# Designing a helical minibinder for a carboxypeptidase regulatory-like domain

The binder covers a face of β-strands and the loops around it, a surface that mixes nonpolar patches with polar and positively charged side chains. The target is a carboxypeptidase regulatory-like domain-containing protein from Planctomycetia, and the binder is an 89-residue miniprotein that meets it with helices 2 and 3. All structures and binding effects here are computed, and none has been tested experimentally.

Target sequence: MVCGCGPKAPYDLAPVSGVVTLDGEPLAGGVVSFQPRADGDVAPGPGSTGRCDKSGQFTLQTIKGEPGAVVGAHHVRIYSHSSDQPVASDDDRAGAPRERVPARYNYQSDLTADVPAAGIEQLQYDLKTEASGDES

Starting binder: RRELRREFREIRRELRRMRRQLRGLSRRERENLEELVEFMENEQEQFVQDIEQDPDEEGEESAEQRMRNFRRHFEIYKEIFYNFLRNNR

Structure prediction before any mutation:
Amino acid sequence: MVCGCGPKAPYDLAPVSGVVTLDGEPLAGGVVSFQPRADGDVAPGPGSTGRCDKSGQFTLQTIKGEPGAVVGAHHVRIYSHSSDQPVASDDDRAGAPRERVPARYNYQSDLTADVPAAGIEQLQYDLKTEASGDES
Amino acid sequence: RRELRREFREIRRELRRMRRQLRGLSRRERENLEELVEFMENEQEQFVQDIEQDPDEEGEESAEQRMRNFRRHFEIYKEIFYNFLRNNR
């Protein structure tokens, strides 16, 4: 059994997996996005995404399908992506399902993660909607 | 190879379309979405460079598989972008 060479890109990859809950419930079908944080460097490495399964568990892959994420700091965004259907460009989507994850975890996110060279296998994101004042 | 270049050109056109959508947003809304679009642009550029530097890494099927993986990730980010527009129109 031969351990092949690791990636030879100008960045190191490490395995990343974990679990996401929203108000204590698994975020089944959600999407976790890791974007390498560039501090003045252009193209710090590829972003990674992972789809949450029924238990809210995810495993990241880069845009090239490589397991894991770039070692280093990442900007994290989490979405309740619940459909397999591709999105048409700019058609009218007024009736589309609402995003269930609060904006502070996605397009206004300040979530971060630091991926060590050894990787992370038990990353935990326990997301919360705001307290009282929410509907339903 | 020409199919890949056509796909890259199409993806770049889609990215320009998304940047155009940013012009109608408030400054606060634009800050986060512009970062997302810029990241997607950087990923596309990096992917083009990777393909051009290692076109036969795994042969033709590998190049096609890499493009399918890239398109899959691109569509996820694109849906995220347009979901934001839907919620902030």

Each step makes replacements in the current lead, the best binder so far, and is judged against it.

## Helix 2 and the strand face

Q: What does Glu29→Val do to the starting binder?

A: It is predicted to be advantageous, and the variant becomes the current lead. Neither side chain at this helix 2 position steadily touches the target. Elsewhere, binder Tyr77 gains a hydrogen bond to target Thr49 and binder Asn83 settles against target Pro97, so the benefit may be indirect.

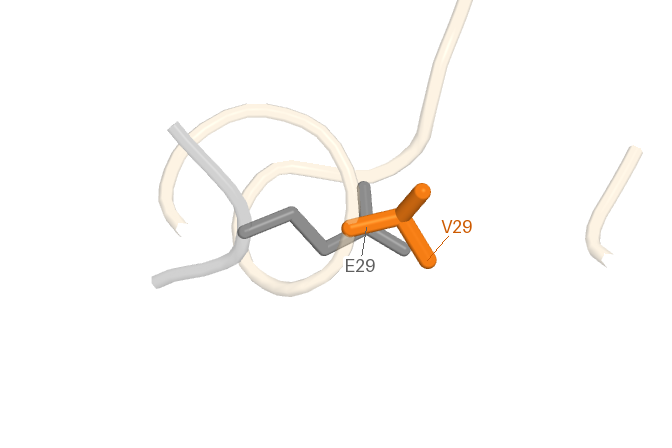
Glu29→Val has no target residue near enough to draw; close-ups show the old side chain in gray, the new in orange and target residues in blue. Here and below, any dashes link polar atoms that lie close in one sampled model; the text counts only contacts that most of the models share.

Q: How does Glu43→Arg fare?

A: The predicted effect is strongly negative, and the lead stays. The helix 2 glutamate hydrogen-bonds to the backbone of target Gly47 and rests against target Ile63. With arginine, no reliable complex emerges. Its long, positive side chain probably fits poorly here and cannot accept a backbone hydrogen bond.

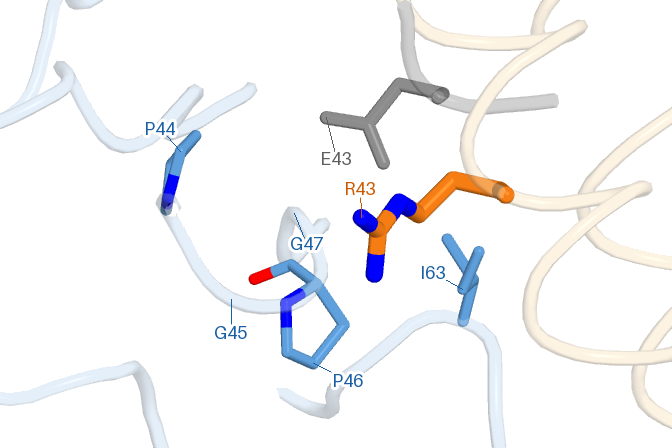
Glu43→Arg with target Pro46, Gly47 and Ile63.

Q: What follows from Phe39→His + Ile80→Tyr + Arg86→Val?

A: The set is computed to be highly unfavorable and is dropped. In the lead, Phe39 lies against target Gln35, Ile80 against target Val31 and Tyr79, and Arg86 against target Ala96, near the like-charged target Arg93. The variant cannot be placed with confidence. A bulky tyrosine may crowd the isoleucine's site, but no replacement can be singled out.

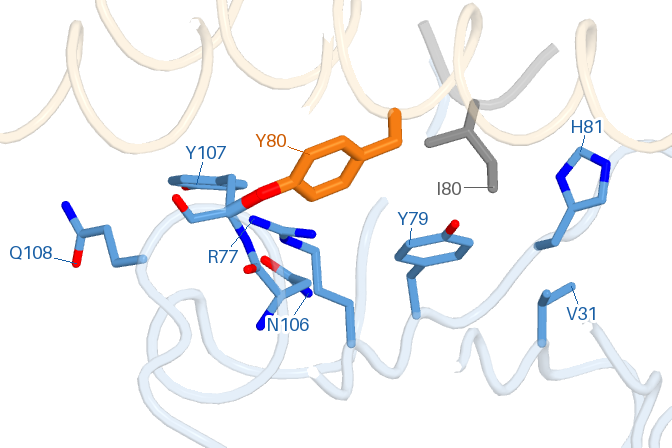
Ile80→Tyr with target Val31, Tyr79 and Tyr107.

## Around the target's Ile63 and Lys64

Q: What is the effect of Glu35→Pro + Arg66→Asp + His73→Tyr?

A: The predicted effect is positive, and all three are carried forward. In helix 2, Pro35 gives up a salt bridge to target Arg77 and only grazes target Tyr107. In helix 3, Asp66 still touches target Lys64 but removes a positive charge beside it, plausibly easing repulsion. Tyr73 keeps contact with target Thr49 and Ile63, trading hydrogen bonds to Thr49 and the Thr62 backbone for one to target Gln61. Binder Asp50 also exchanges its salt bridge with target Lys64 for a hydrogen bond to target Tyr11. The credit belongs to the set.

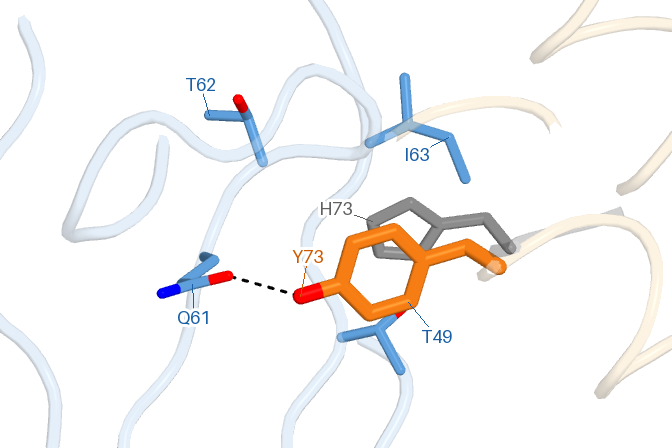
His73→Tyr with target Thr49, Gln61, Thr62 and Ile63.

Q: What happens with Asn69→Ala in helix 3?

A: It is predicted to be tolerated, with no gain, so Asn69 stays. Alanine still touches target Lys64 but loses the hydrogen bond to its backbone and the contact with target Gly65. Binder Asp50 regains its salt bridge to that lysine, which may compensate.

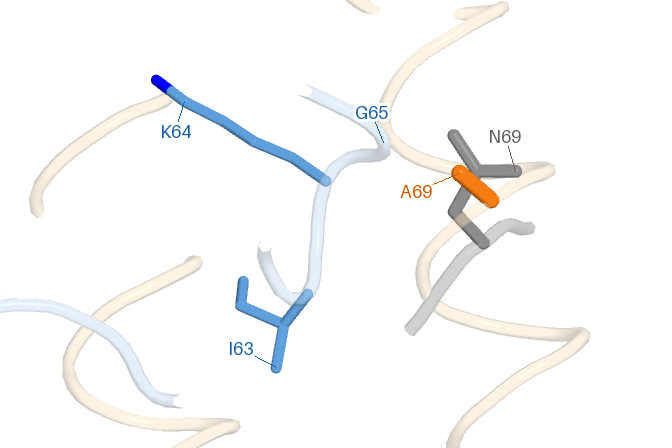
Asn69→Ala with target Ile63, Lys64 and Gly65.

Q: How does Phe39→Asp + Glu43→Asn + Asp54→Glu compare?

A: The combination is computed to be favorable and becomes the current lead. Asp39 keeps the contact with target Gln35 and adds a salt bridge to target Arg77. Asn43 retains the hydrogen bond to the target's Gly47 backbone, adds one to Gln35 and touches Ile63. Position 54, in a binder loop, makes no lasting contact either way. Binder Asp50 recovers its salt bridge to target Lys64, while binder Tyr73 loses target Thr49 and Gln61. The new polar pairings may explain the gain, though none is tested alone.

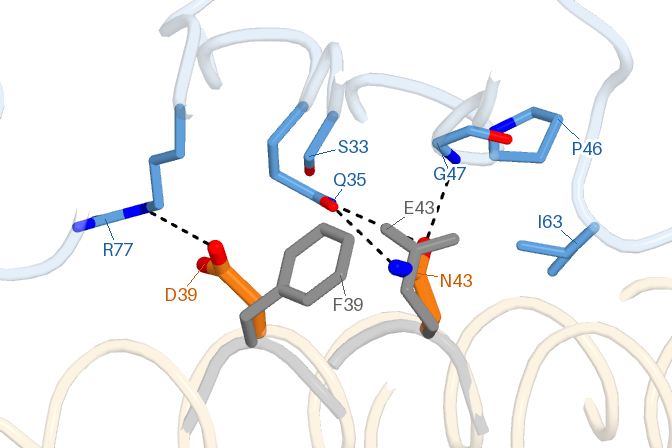
Glu43→Asn + Phe39→Asp with target Gln35, Gly47, Ile63 and Arg77.

## The strand face and its borders

Q: What comes of Asn32→Leu + Tyr77→Phe + Phe84→Tyr?

A: The predicted effect is neutral, and none is kept. Leu32 lies against target Tyr107 and Gln108, without asparagine's hydrogen bond to the latter. Phe77 loses the hydrogen bond to target Thr49 but still covers target Val31, Ser33 and Thr49, and reaches Tyr79. Residue 84 stays against target Tyr107. Nonpolar contact may offset the lost hydrogen bonds.

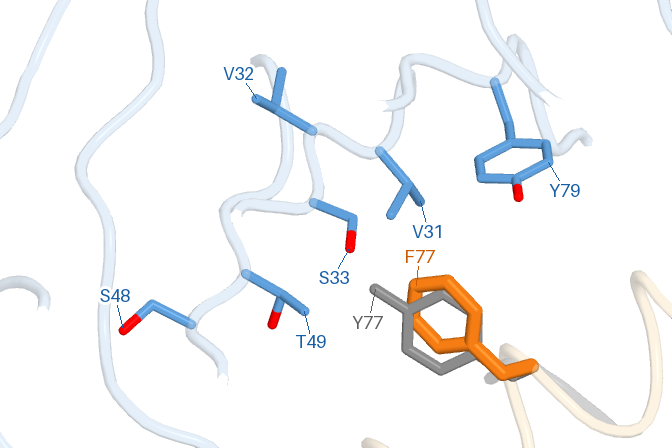
Tyr77→Phe with target Val31, Ser33, Thr49 and Tyr79.

Q: What does Leu33→Lys + Asp39→Met + Ile76→Ala do?

A: It is predicted to be severely damaging and is discarded, with no dependable binding arrangement found. Lysine puts a charge where leucine brushes target Tyr107, methionine cannot form the salt bridge to target Arg77, and alanine shortens the side chain resting on target Val31. Any of these could contribute.

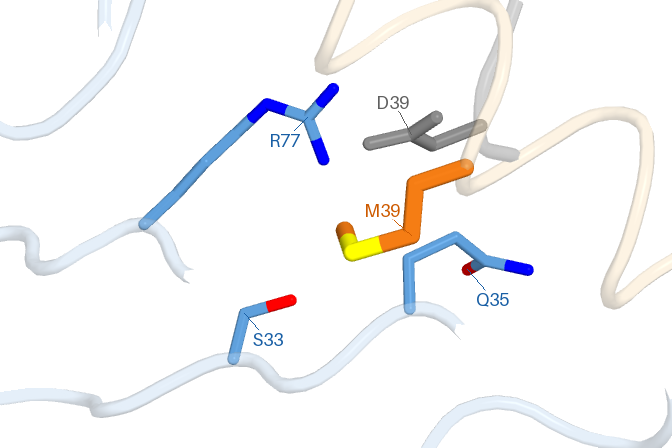
Asp39→Met with target Ser33, Gln35 and Arg77.

Q: And Gln49→Arg + Tyr77→His + Phe84→Ala?

A: These are predicted to be tolerated, without displacing the lead. Binder position 49 has no stable contact before or after. His77 loses target Val31, stays against Thr49 and shifts the hydrogen bond from Thr49 to Ser33. Even alanine at 84 touches target Tyr107, suggesting that a large ring is dispensable in this combination.

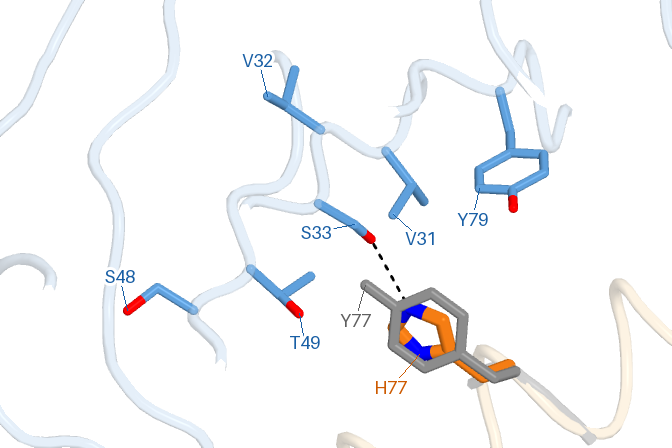
Tyr77→His with target Val31, Ser33 and Thr49.

Q: What is the result of Asn87→Ala?

A: The computed effect is negligible, so the lead is unchanged. This helix 3 asparagine hydrogen-bonds to the backbone of target Pro97, whereas alanine makes no steady contact. That peripheral bond appears to contribute little.

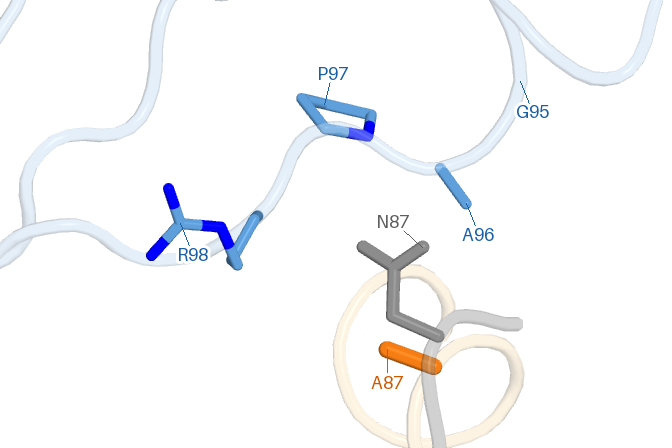
Asn87→Ala with target Ala96, Pro97 and Arg98.

Q: How does Asp39→Arg + Phe47→Met + Tyr77→Phe + Phe84→Tyr fare?

A: The set is predicted to be tolerated but no better, and is not kept. Arg39 replaces the salt bridge with a like-charge contact to target Arg77, yet gains hydrogen bonds to target Ser33 and His75. Met47 adds target Ile63 to its Lys64 contact, while Phe77 and Tyr84 sit as they did earlier. Binder Leu36 and Ile76 also reach target Tyr79 and His81, respectively. These additions may make up for the salt bridge.

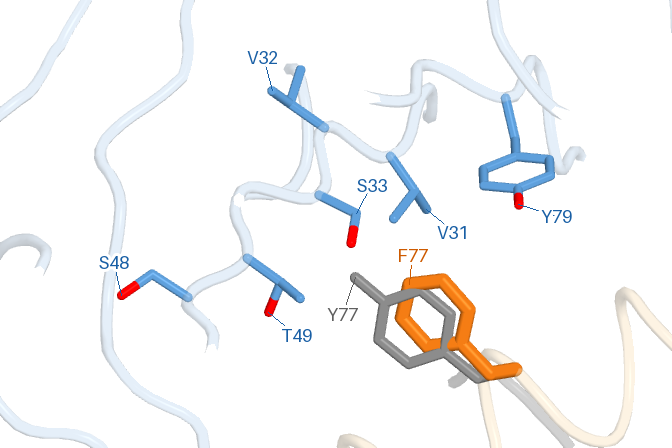
Tyr77→Phe with target Val31, Ser33, Thr49 and Tyr79.

Q: What about Gln49→Asp in helix 2?

A: The predicted effect is neutral, and glutamine stays. Neither residue holds a contact with the target, although binder Gln53 now touches target Lys8. Together with the earlier arginine variant, this suggests that charge matters little here.

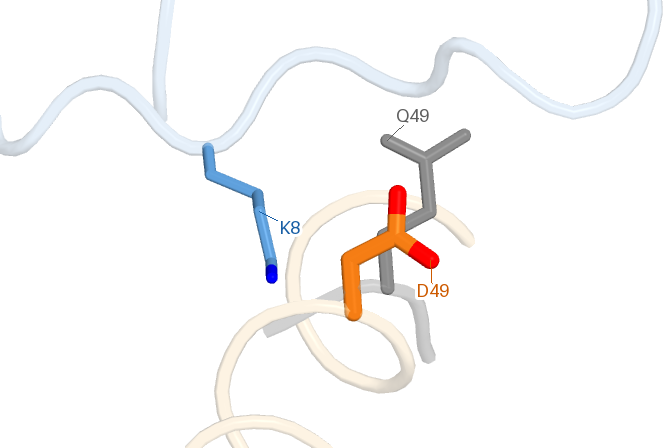
Gln49→Asp with target Lys8.

## The target's Tyr107 edge and binder helix 3

Q: What follows from Asn32→Met + Glu34→Arg + Tyr77→His + Asn87→Ala?

A: This set is predicted to be advantageous and becomes the current lead. Met32 lies against target Tyr107 and Gln108, giving up the hydrogen bond to Gln108. Position 34 makes no steady contact either way. His77 again hydrogen-bonds to target Ser33, and Ala87 loses the bond to target Pro97. Those two appeared in neutral steps, so Met32 or Arg34 may matter more, but neither is isolated.

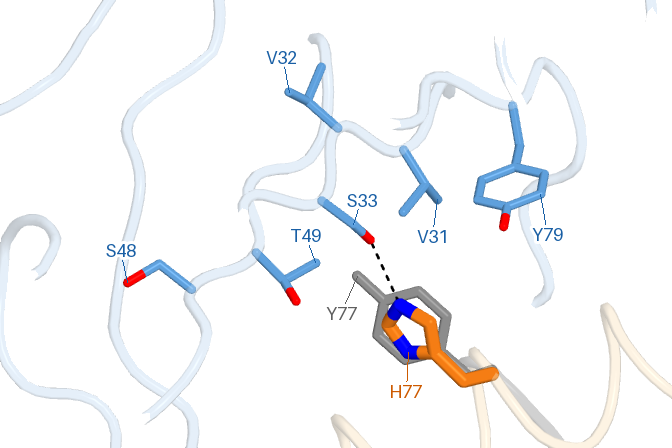
Tyr77→His with target Val31, Ser33 and Thr49.

Q: What is the effect of Met32→Ile + Leu33→Phe + Phe47→Ile + Arg86→Ile?

A: It is computed to be strongly unfavorable, and the lead stands. Residues 32 and 33 keep their partners at the target's Tyr107 edge, Ile47 adds target Ile63 to Lys64, and Ile86 loses a faint contact with target Ala96. Binder His77 and Ile80 lose target Thr49 and Tyr107, respectively. These modest changes do not explain so large a drop, though β-branched isoleucines may suit the helices poorly.

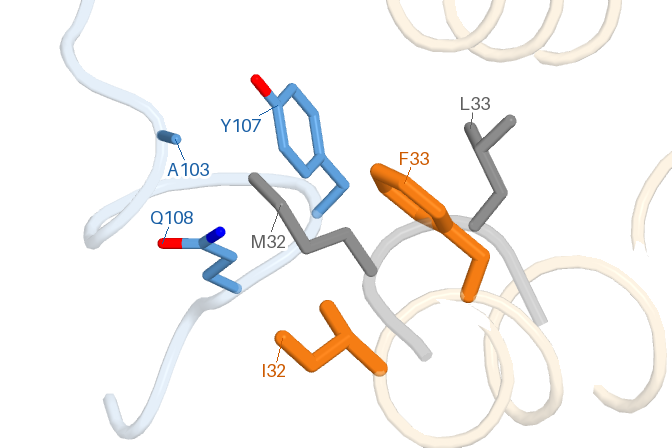
Met32→Ile + Leu33→Phe with target Ala103, Tyr107 and Gln108.

Q: How does Phe84→His in helix 3 compare?

A: It is predicted to be damaging, so phenylalanine stays. Histidine keeps target Tyr107 and adds target Glu99, while binder Met32 loses target Gln108. Because alanine and tyrosine were tolerated in combinations on an earlier lead, histidine's polarity is a likelier cause than its size.

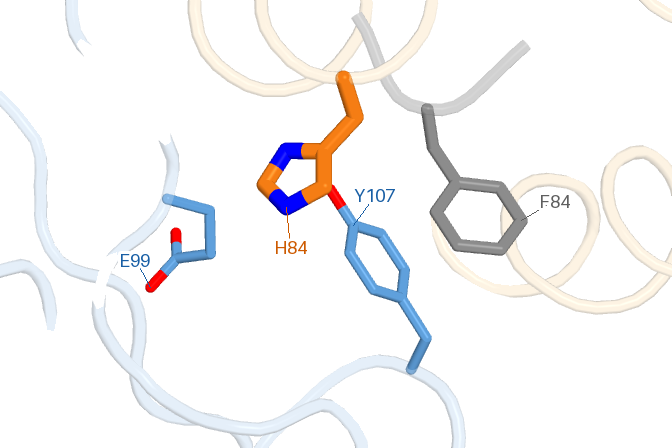
Phe84→His with target Glu99 and Tyr107.

Q: What happens with Ala63→Met + Gln65→Arg + Arg72→Asp + Glu79→Ser?

A: The predicted effect is negative, and the set is dropped. Of these helix 3 positions, only 79 steadily contacts the target. Glutamate rests on target His81 and hydrogen-bonds to target Ser83, whereas serine bonds to His81 instead. The binder shifts, and its Tyr73 takes over target Thr49 from its His77. The shorter side chain may contribute, but so may the other replacements.

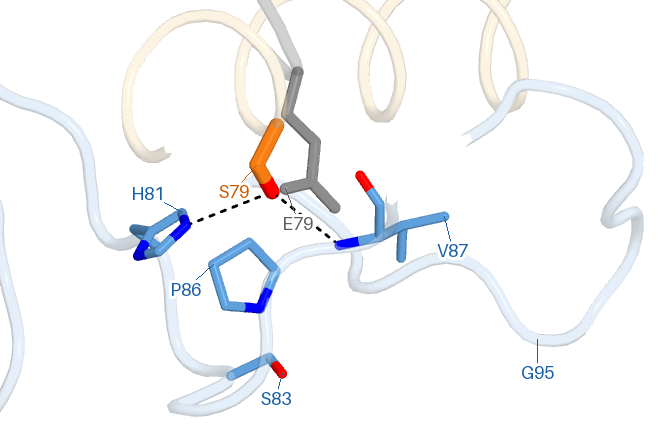
Glu79→Ser with target His81 and Ser83.

## What this surface wants

The best design is the lead produced by Asn32→Met + Glu34→Arg + Tyr77→His + Asn87→Ala. It also carries Val29, Pro35, Asp39, Asn43, Glu54, Asp66 and Tyr73, and is predicted to bind far better than the start, with a confidently modeled interface.

Final binder: RRELRREFREIRRELRRMRRQLRGLSRRVREMLRPLVEDMENNQEQFVQDIEQEPDEEGEESAEQDMRNFRRYFEIHKEIFYNFLRANR

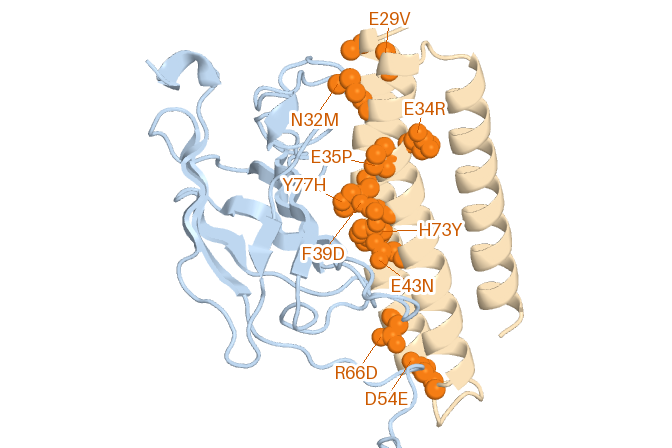
The whole final complex, with the target pale blue, the binder pale orange and side chains that differ from the start as orange spheres.

The predictions favor nonpolar binder residues around target Tyr107, namely Met32, Leu33, Ile80 and Phe84, with Ile76 covering target Val31. In the center they favor compact polar groups: binder Asp39 facing target Arg77, Asn43 bonding to target Gln35 and Gly47, and His77 bonding to target Ser33. Position 77 also accepts other aromatic rings, and the salt bridge from 39 appears replaceable.

At the target's Ile63–Lys64 loop, the favored arrangement puts binder Phe70 and Tyr73 on the isoleucine, and binder Phe47 and the acidic Asp50 and Asp66 beside the lysine. Binder Glu79 holds the rim at target His81 and Ser83, while binder positions 49, 69 and 87 appear permissive.

The predictions argue most directly against arginine at binder position 43 and histidine at 84. Tyrosine at 80, lysine at 33, shortening 76 or 79, and multiple new helical isoleucines also call for caution, though each is seen only alongside other replacements.